Biochemist: This site on guanylate kinase from an Acidiferrobacteraceae bacterium mixes greasy side chains with charges and exposed loop backbone. How does a helical minibinder cover the former without stranding the latter away from water?

The target is: MVDSSPKLLILSSPSGGGKTSLARALSTSMENVSVSISHTTRPQRAGEQDGEDYFFVGEEKFKEMIDSNKFLEHARVFEHLYGTARLPVQSRLNDGQSVILDIDWQGARQIRNAIRDTLSVFVLPPSLEDLERRLLTRERESRDIIDERMRGAISEISHYVEFDYVIINEDFSDALSELRDLLQFGREPRSAENIKRLSFLKRQKTVKLKD

The starting binder is: MSRRRLSEEEREKAEEIVDEVFSKIDEKLVELYKKALKAGDEELVQLVAAAIIAFMRAYKAIMRLIESR

Computed backbone of the complex, before any changes:
Amino acid sequence: MVDSSPKLLILSSPSGGGKTSLARALSTSMENVSVSISHTTRPQRAGEQDGEDYFFVGEEKFKEMIDSNKFLEHARVFEHLYGTARLPVQSRLNDGQSVILDIDWQGARQIRNAIRDTLSVFVLPPSLEDLERRLLTRERESRDIIDERMRGAISEISHYVEFDYVIINEDFSDALSELRDLLQFGREPRSAENIKRLSFLKRQKTVKLKD
Amino acid sequence: MSRRRLSEEEREKAEEIVDEVFSKIDEKLVELYKKALKAGDEELVQLVAAAIIAFMRAYKAIMRLIESR
């Protein structure tokens, strides 16, 4: 059964897991689905567009937004701040749009604590070797830096248990189809690829599959 | 490959068995993951992460097979 109610989709992955490409593909292939654009204090880079890649703001403006409770979630990542603005997300949901939050596990945790009715997905690579290959291809860094990034990515994988669904991004088209099904049909899976794994992972919440 | 189609009831039963088995394995992998993290055992953490990915892939493959029957 198609579920046309708007959804707040949290999409997370370890670095290099491919979540951003999936988020963009969802928004371009589905009507009434958009990706939330984060705010950041990071300086804009060549090729980036304000209002498309990020809302680039100064630290004073960012702090003012924090003090005024303008963020659903915010975090410091290295030297810079990142956050998801509350009002644009709520406004789109109220207008019947589904919203994709392309954020890490820390932001995902904040959102789930603040909003009851969310749909969260963690994207896994098909193997750790594939993850390393993706990092090596995208980065022309020393072996030591790649190893450090692998340790970080593996640590991020440990948080998959906090998410409602887990998908594997081996075939991009298949992963995209699974995400599209979640947005169209809600929490009830329609095929074997809509894995029911997350219903038993929710045991860390008080919900039980068997009483 | 199977030479006969599964009925809807047989398919649902097969899915329940697979879910039950994988839930138990996942529960133990998560327990081991937490222990490895607490111990600071980076090698074990990496091995358990790899195991989790492999089991998720196996789960997906088996469920696809059941659906195709």
């Amino acid at each position: 059964m198609v579920d046309s109610s708007p959804k707040l989709l949290i999409l997370s992955s370890p670095s290099g897991g491919g979540k951003t490409s999936l988020a963009r593909a969802l928004s371009t292939s589905m009507e009434n689905v958009s990706v939330s654009i984060s705010h950041t204090t990071r300086p804009q880079r060549a090729g980036e567009q304000d209002g498309e890649d990020y809302f680039f703001v100064g630290e004073e403006k960012f702090k003012e937004m924090i003090d005024s409770n303008k963020f659903l979630e915010h975090a410091r990542v290295f030297e810079h701040l990142y956050g998801t603005a509350r009002l644009p997300v709520q406004s789109r949901l109220n207008d019947g749009q589904s919203v994709i939050l392309d954020i890490d596990w820390q932001g995902a945790r904040q959102i789930r604590n603040a909003i009851r009715d969310t749909l969260s997905v963690f994207v896994l690579p098909p193997s750790l070797e594939d993850l390393e290959r993706r990092l090596l291809t995208r980065e022309r860094e020393s072996r030591d830096i790649i190893d450090e990034r692998m340790r970080g990515a593996i640590s991020e994988i440990s948080h998959y248990v906090e998410f409602d669904y887990v998908i594997i991004n081996e075939d991009f088209s298949d992963a995209l189809s699974e995400l599209r099904d979640l947005l169209q049909f809600g929490r009830e899976p329609r095929s074997a690829e809509n894995i029911k794994r997350l219903s038993f992972l929710k045991r860390q919440k008080t919900v039980k599959l068997k009483d | 490959m199977s030479r006969r189609r599964l009925s809807e009831e047989e398919r649902e039963k097969a899915e329940e068995i697979v879910d039950e088995v994988f839930s138990k394995i996942d529960e133990k992998l998560v327990e081991l993951y937490k222990k490895a993290l607490k111990a600071g055992d980076e090698e074990l953490v990496q091995l358990v992460a790899a195991a989790i990915i492999a089991f998720m892939r196996a789960y997906k493959a088996i469920m696809r097979l059941i659906e195709s029957r």

Structural biologist: It approaches with two helices. All the structures and binding outcomes we discuss come from computation, not experiment. The binder has 69 residues, so any higher number belongs to the target.

Biochemist: What does Glu42→Lys do?

Structural biologist: Glu42, on the second helix, only grazes the target's Arg151. The variant comes out ahead in the prediction and becomes the best design so far. Lys42 sits near that arginine, like charge beside like, and the binder shifts, losing Tyr33's hydrogen bond to the Ile154 backbone. These contacts don't explain the gain.

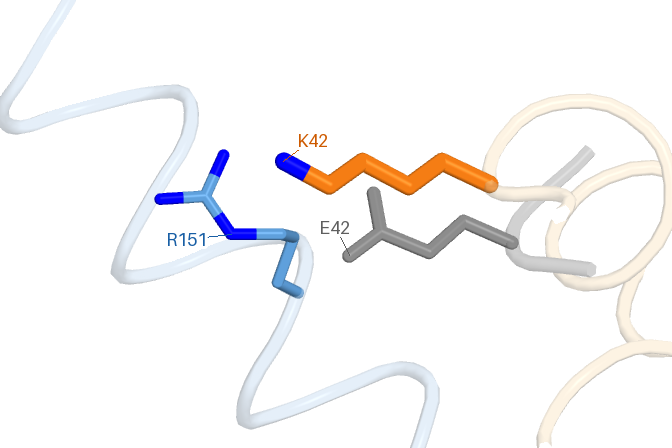
Glu42→Lys beside target Arg151, with the old side chain gray, the new one orange and target residues blue. Only one of the repeated predictions is pictured each time, with dashes for its possible hydrogen bonds; some don't hold up in repeat predictions, and the text doesn't count them.

Biochemist: With Lys42 in place, what about Tyr59→Trp?

Structural biologist: Tyr59, further along that helix, has no consistent partner here. Predicted binding is weaker. The tryptophan reaches Phe200, but Met56 loses Val166 and Glu67 approaches the like-charged Glu193, so accommodating the larger ring may cost more than it returns.

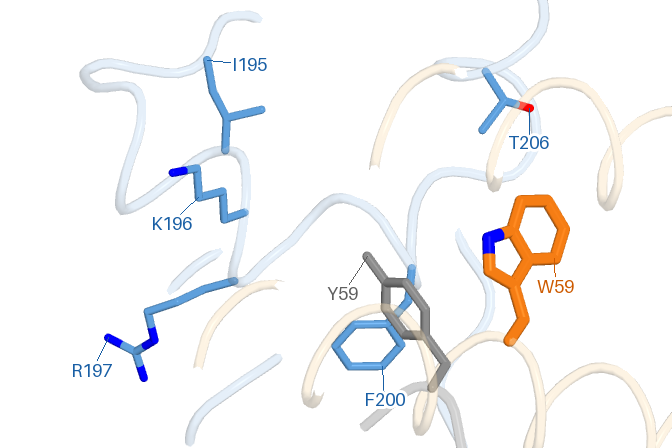
Tyr59→Trp, with target residues including Lys196 and Phe200.

Biochemist: And Phe22→Leu, on the first helix?

Structural biologist: Phe22 also lacks a lasting target contact. Predicted binding is essentially unchanged, and phenylalanine stays. Leucine merely brushes Arg203, suggesting that this position contributes little to the interface.

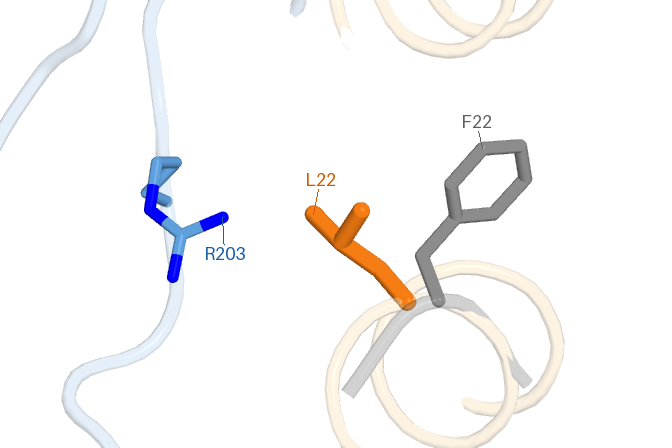
Phe22→Leu near target Arg203, with the old binder overlaid on the new pose.

Biochemist: How does Ile53→Tyr fare?

Structural biologist: Ile53, midway along the second helix, rests against Pro126, Ser127 and Leu128. The variant is a poorer predicted binder. Tyrosine reaches Leu124 and Ile168 and hydrogen-bonds to the Pro125 backbone, but Gln46 leaves Ile154 and Ala50 leaves Leu128. The bulkier ring probably displaces its own helix.

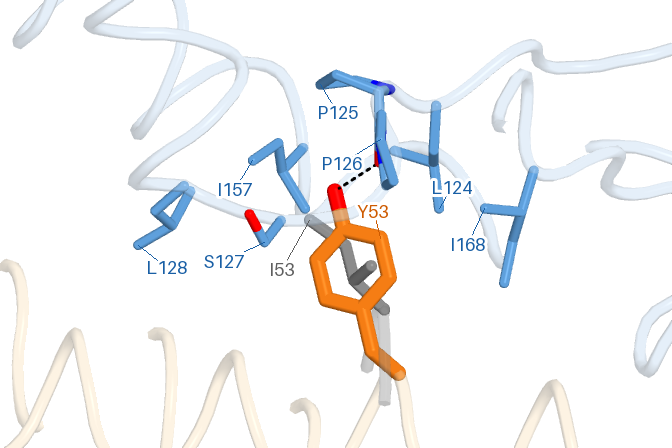
Ile53→Tyr against target Leu124 through Leu128 and Ile168.

Biochemist: Next door, Ile52→Pro?

Structural biologist: Ile52 lies against Ile157 and Tyr160. This variant is far less likely to bind, by the model, which finds no reliable placement for it. Proline lacks the backbone NH that a helix needs, so it probably distorts the helix as well as removing nonpolar contact.

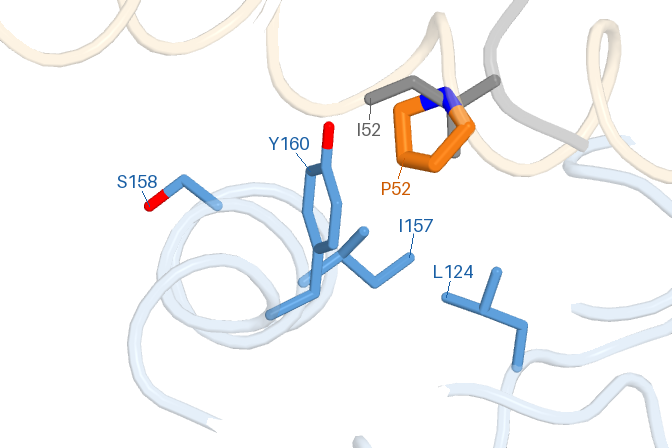
Ile52→Pro, with target residues including Ile157 and Tyr160.

Biochemist: What happens with Asp26→Phe?

Structural biologist: Asp26, on the first helix, touches Tyr160 and hydrogen-bonds to it. The mutation is predicted to be severely damaging, leaving no trustworthy complex. Phenylalanine cannot replace that hydrogen bond, which may be the reason.

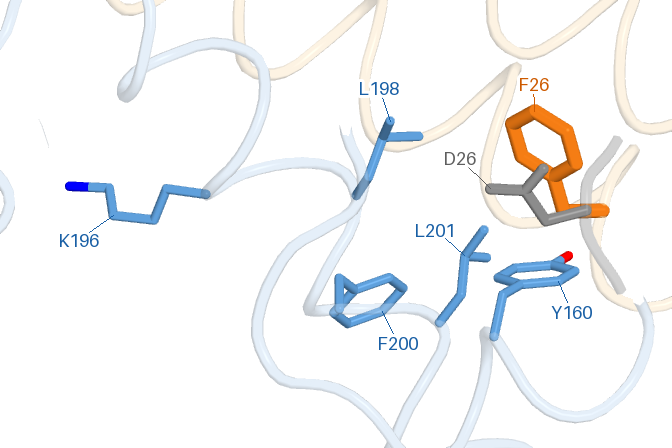
Asp26→Phe, with target Tyr160, Lys196 and Phe200.

Biochemist: And Met56→Asn?

Structural biologist: Met56 extends from the second helix to Leu124, Tyr160 and Val166. The variant comes out far behind in the prediction, with no dependable binding arrangement. A short polar amide presumably gives up its water for little return in this hydrophobic patch.

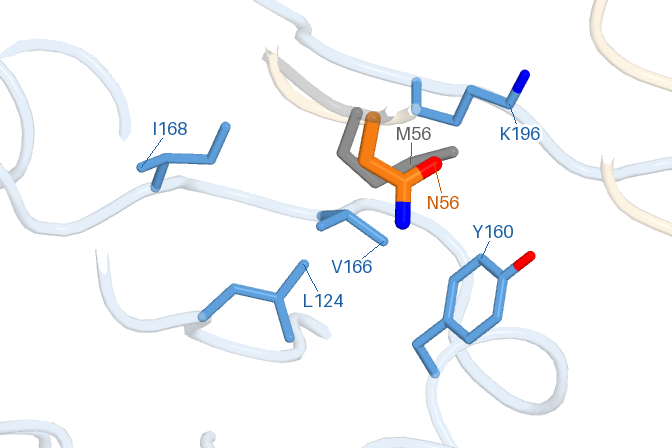
Met56→Asn overlaid on the earlier pose, among target Leu124, Tyr160 and Val166.

Biochemist: One turn along, Lys60→Phe?

Structural biologist: Lys60 forms a salt bridge with Glu178. The mutation is predicted to be advantageous and joins Lys42 in the best design so far. The ring contacts Ile168, Phe200, Leu201 and Lys202, while Met56 regains Ile168 and Glu27 meets Val207. Burying nonpolar surface apparently outweighs the lost ion pair.

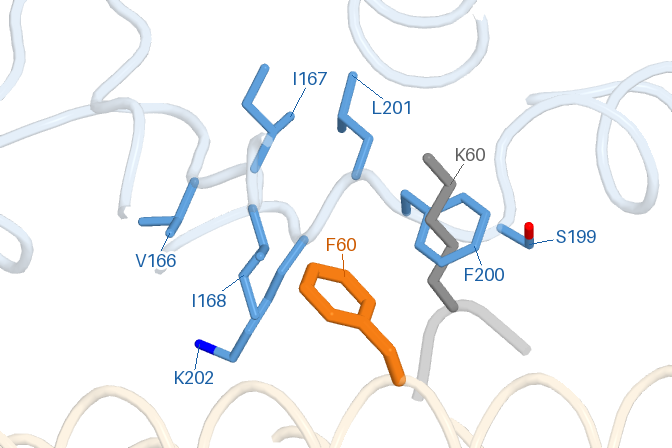
Lys60→Phe, with target Ile168 and Ser199 through Lys202.

Biochemist: On that background, Arg57→Leu?

Structural biologist: Arg57 hydrogen-bonds to the Pro126 backbone, leans on Ile168 and pairs with Glu170. Predicted binding is much weaker, and the binder's position becomes uncertain. Leucine offers hydrocarbon but neither charge nor a side-chain hydrogen-bond donor, which this spot seems to need.

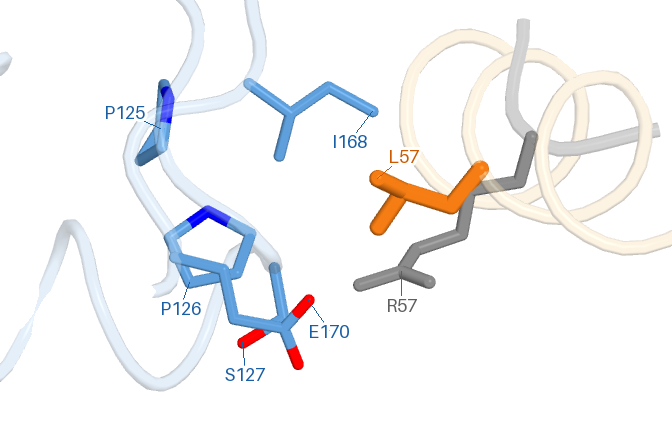
Arg57→Leu, with target Pro126, Ile168 and Glu170.

Biochemist: What does Ile53→Tyr do now that Phe60 is present?

Structural biologist: Here Ile53 spans Pro125 through Leu128. The variant again comes out behind in the prediction. Tyrosine makes the same bond to Pro125, but the binder moves, separating Gln46 from Ile154 and Val30 from Leu209. Local gains again seem to compromise the wider fit.

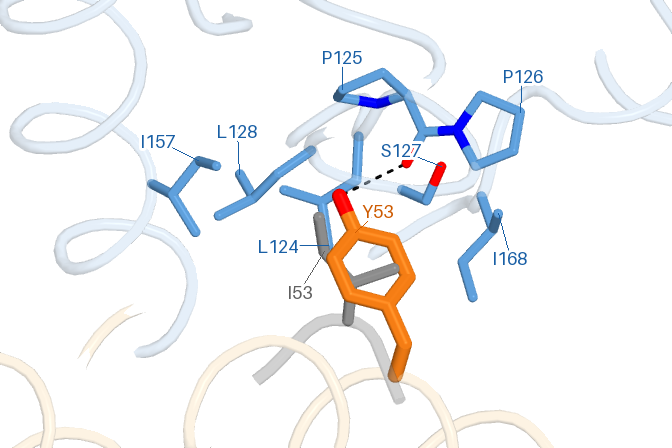
Ile53→Tyr, with target Leu124 through Leu128, Ile157 and Ile168.

Biochemist: And Tyr59→Val?

Structural biologist: In this design Tyr59 touches Lys202. The variant is a much poorer predicted binder. Valine contacts Phe200 instead, and Met56 loses Ile168 as the binder moves. Since larger and smaller replacements both disturb the pose, tyrosine may help seat the helix, though its sparse contacts leave that uncertain.

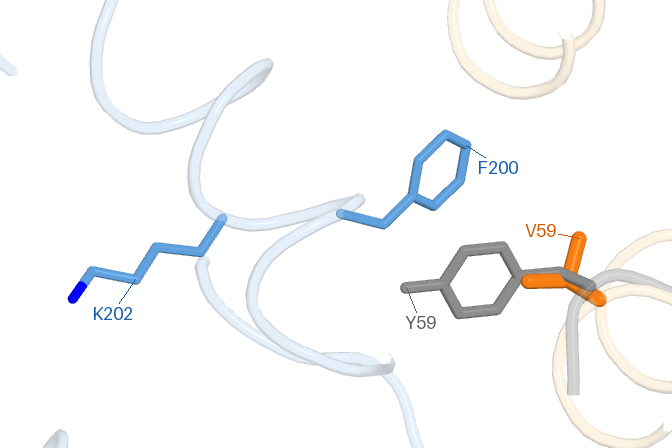
Tyr59→Val beside target Phe200 and Lys202.

Biochemist: What about Ala50→Gly?

Structural biologist: Ala50's methyl, on the second helix, meets Leu128. The mutation is predicted to be tolerated, with no clear gain, so alanine stays. Glycine hardly reaches Leu128, but a shift brings Ala49 against Ile157, perhaps compensating.

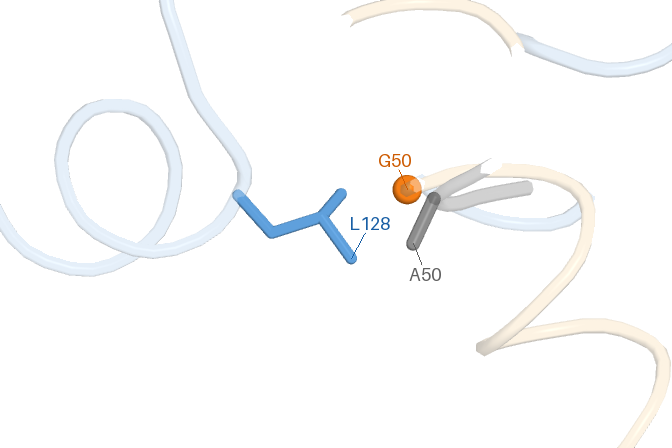
Ala50→Gly beside target Leu128.

Biochemist: Back on the first helix, Tyr33→Arg?

Structural biologist: Tyr33 lies against Ser158 on a target helix. By the model, the variant is much less likely to bind, and no convincing complex emerges. A flat ring may suit this surface better than a flexible cation, although that contact alone hardly explains so large an effect.

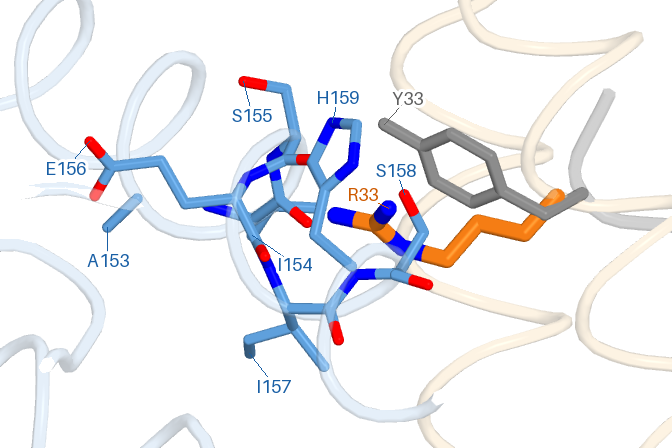
Tyr33→Arg overlaid on the earlier pose, along target Ala153 through His159.

Biochemist: And Ser23→Trp?

Structural biologist: Ser23, on the same binder helix, just skims Lys205. Predicted binding is far weaker. Tryptophan makes only glancing contact with Leu201 and Lys205, while Glu27, Val30 and Phe60 lose Val207, Leu209 and Phe200, respectively. Its bulk may move the binder without adding useful packing.

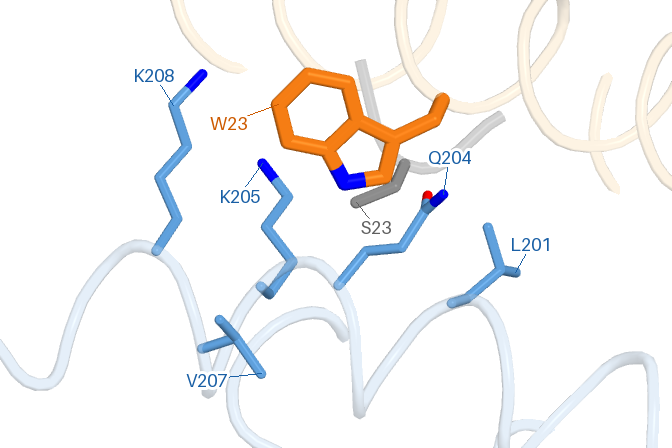
Ser23→Trp, with target Leu201, Lys205 and Val207.

Biochemist: How about Met56→Ile?

Structural biologist: Met56 now touches Leu124, Tyr160, Val166, Ile168 and Lys202. The variant is a better predicted binder and becomes the best design so far. Isoleucine keeps Leu124, Val166 and Ile168 and adds Lys196. The binder resettles, with Asp26 pairing with Lys196, Ala49 meeting Ile157 and Ile53 reaching Leu124, although some contacts, including Phe60's with Phe200, disappear. A compact, branched hydrophobe plausibly fits these target strands more snugly.

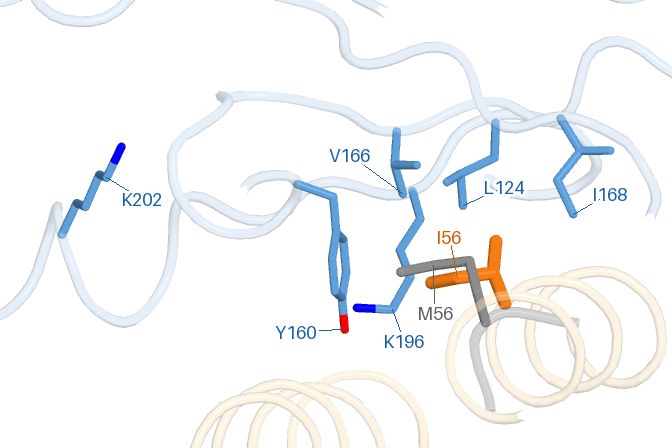
Met56→Ile, with target Leu124, Val166, Ile168 and Lys196.

Biochemist: From there, Ile56→Thr?

Structural biologist: Ile56 covers those strand residues and Lys196. Threonine comes out behind in the prediction. It retains Leu124 and Ile168 but loses Val166 and Lys196, and Asp26's salt bridge breaks. Threonine is branched too, so together with the asparagine result, this suggests that sufficient nonpolar surface matters.

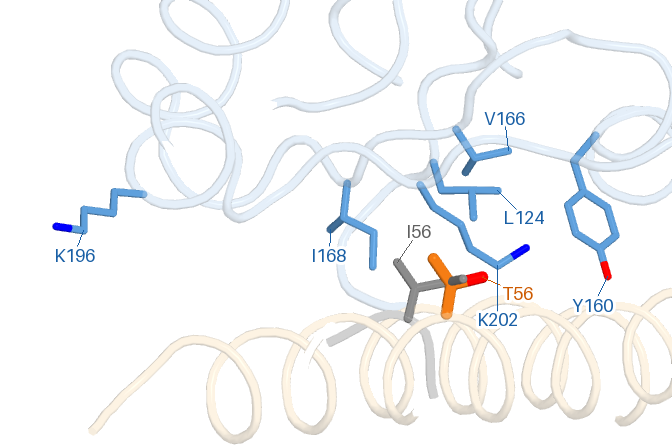
Ile56→Thr among target Leu124, Val166, Ile168 and Lys196.

Biochemist: What does Ile53→Glu do?

Structural biologist: Ile53 now contacts the whole stretch from Leu124 to Leu128. The mutation is predicted to be highly damaging, and the binder cannot be placed with confidence. Burying a carboxylate against this largely nonpolar stretch is probably too costly.

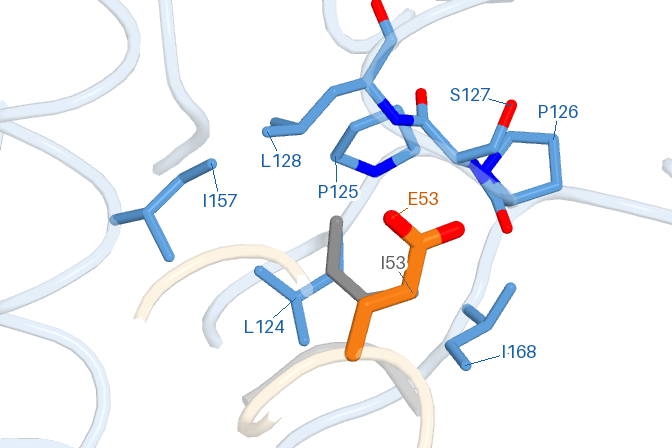
Ile53→Glu overlaid on the earlier pose, against target Leu124 through Leu128.

Biochemist: And Asp26→Arg?

Structural biologist: Asp26 has both its Tyr160 hydrogen bond and its Lys196 salt bridge. The variant comes out far behind in the prediction. Arginine lies against Tyr160, Val161 and Phe200 but makes neither bond. The shifted binder gains polar contacts through Asp19 and Tyr33, yet loses packing at Val30, Ala49 and Ile53. As with phenylalanine, losing the small carboxylate seems the likely cause.

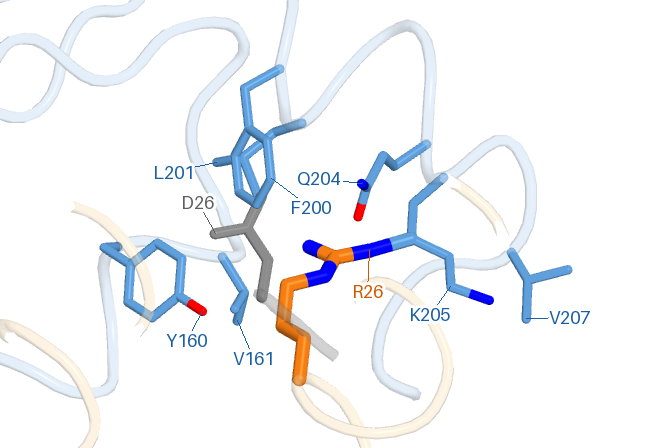
Asp26→Arg, with target Tyr160, Val161 and Phe200.

Biochemist: Which design is best overall?

Structural biologist: The one carrying Glu42→Lys + Met56→Ile + Lys60→Phe. Its predicted binding is much stronger than the starting design's, and its interface is modelled with confidence.

Its sequence is: MSRRRLSEEEREKAEEIVDEVFSKIDEKLVELYKKALKAGDKELVQLVAAAIIAFIRAYFAIMRLIESR

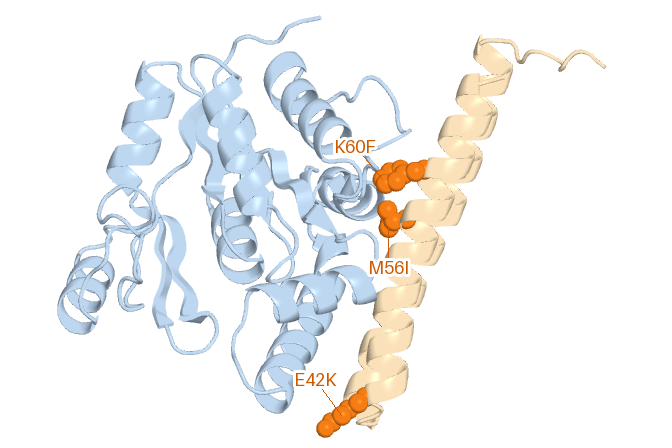
The final complex, with the target pale blue, the binder pale orange and the side chains changed from the start as orange spheres.

Biochemist: So what does this target want from a binder?

Structural biologist: The predictions favor a hydrophobic face on the second helix: Ile52 against Ile157 and Tyr160, Ile53 along Leu124 through Leu128, Ile56 on Leu124, Val166 and Ile168, and an aromatic Phe60 between Ile168 and the loop from Glu193 to Lys196. Contacts with the target's C-terminal region vary between designs, so those details are less certain.

Around that core, they favor specific polar partners, Asp26 for Tyr160 and Lys196, and Arg57 for Glu170, along with tyrosines at 33 and 59. Lysine is preferred to glutamate at 42, for unclear reasons. They disfavor polar side chains at 53 and 56, large rings at 23 and 53, proline within the second helix, and trading Asp26 or Arg57 for hydrophobes. An added contact appears worthwhile only when the rest of the interface still fits.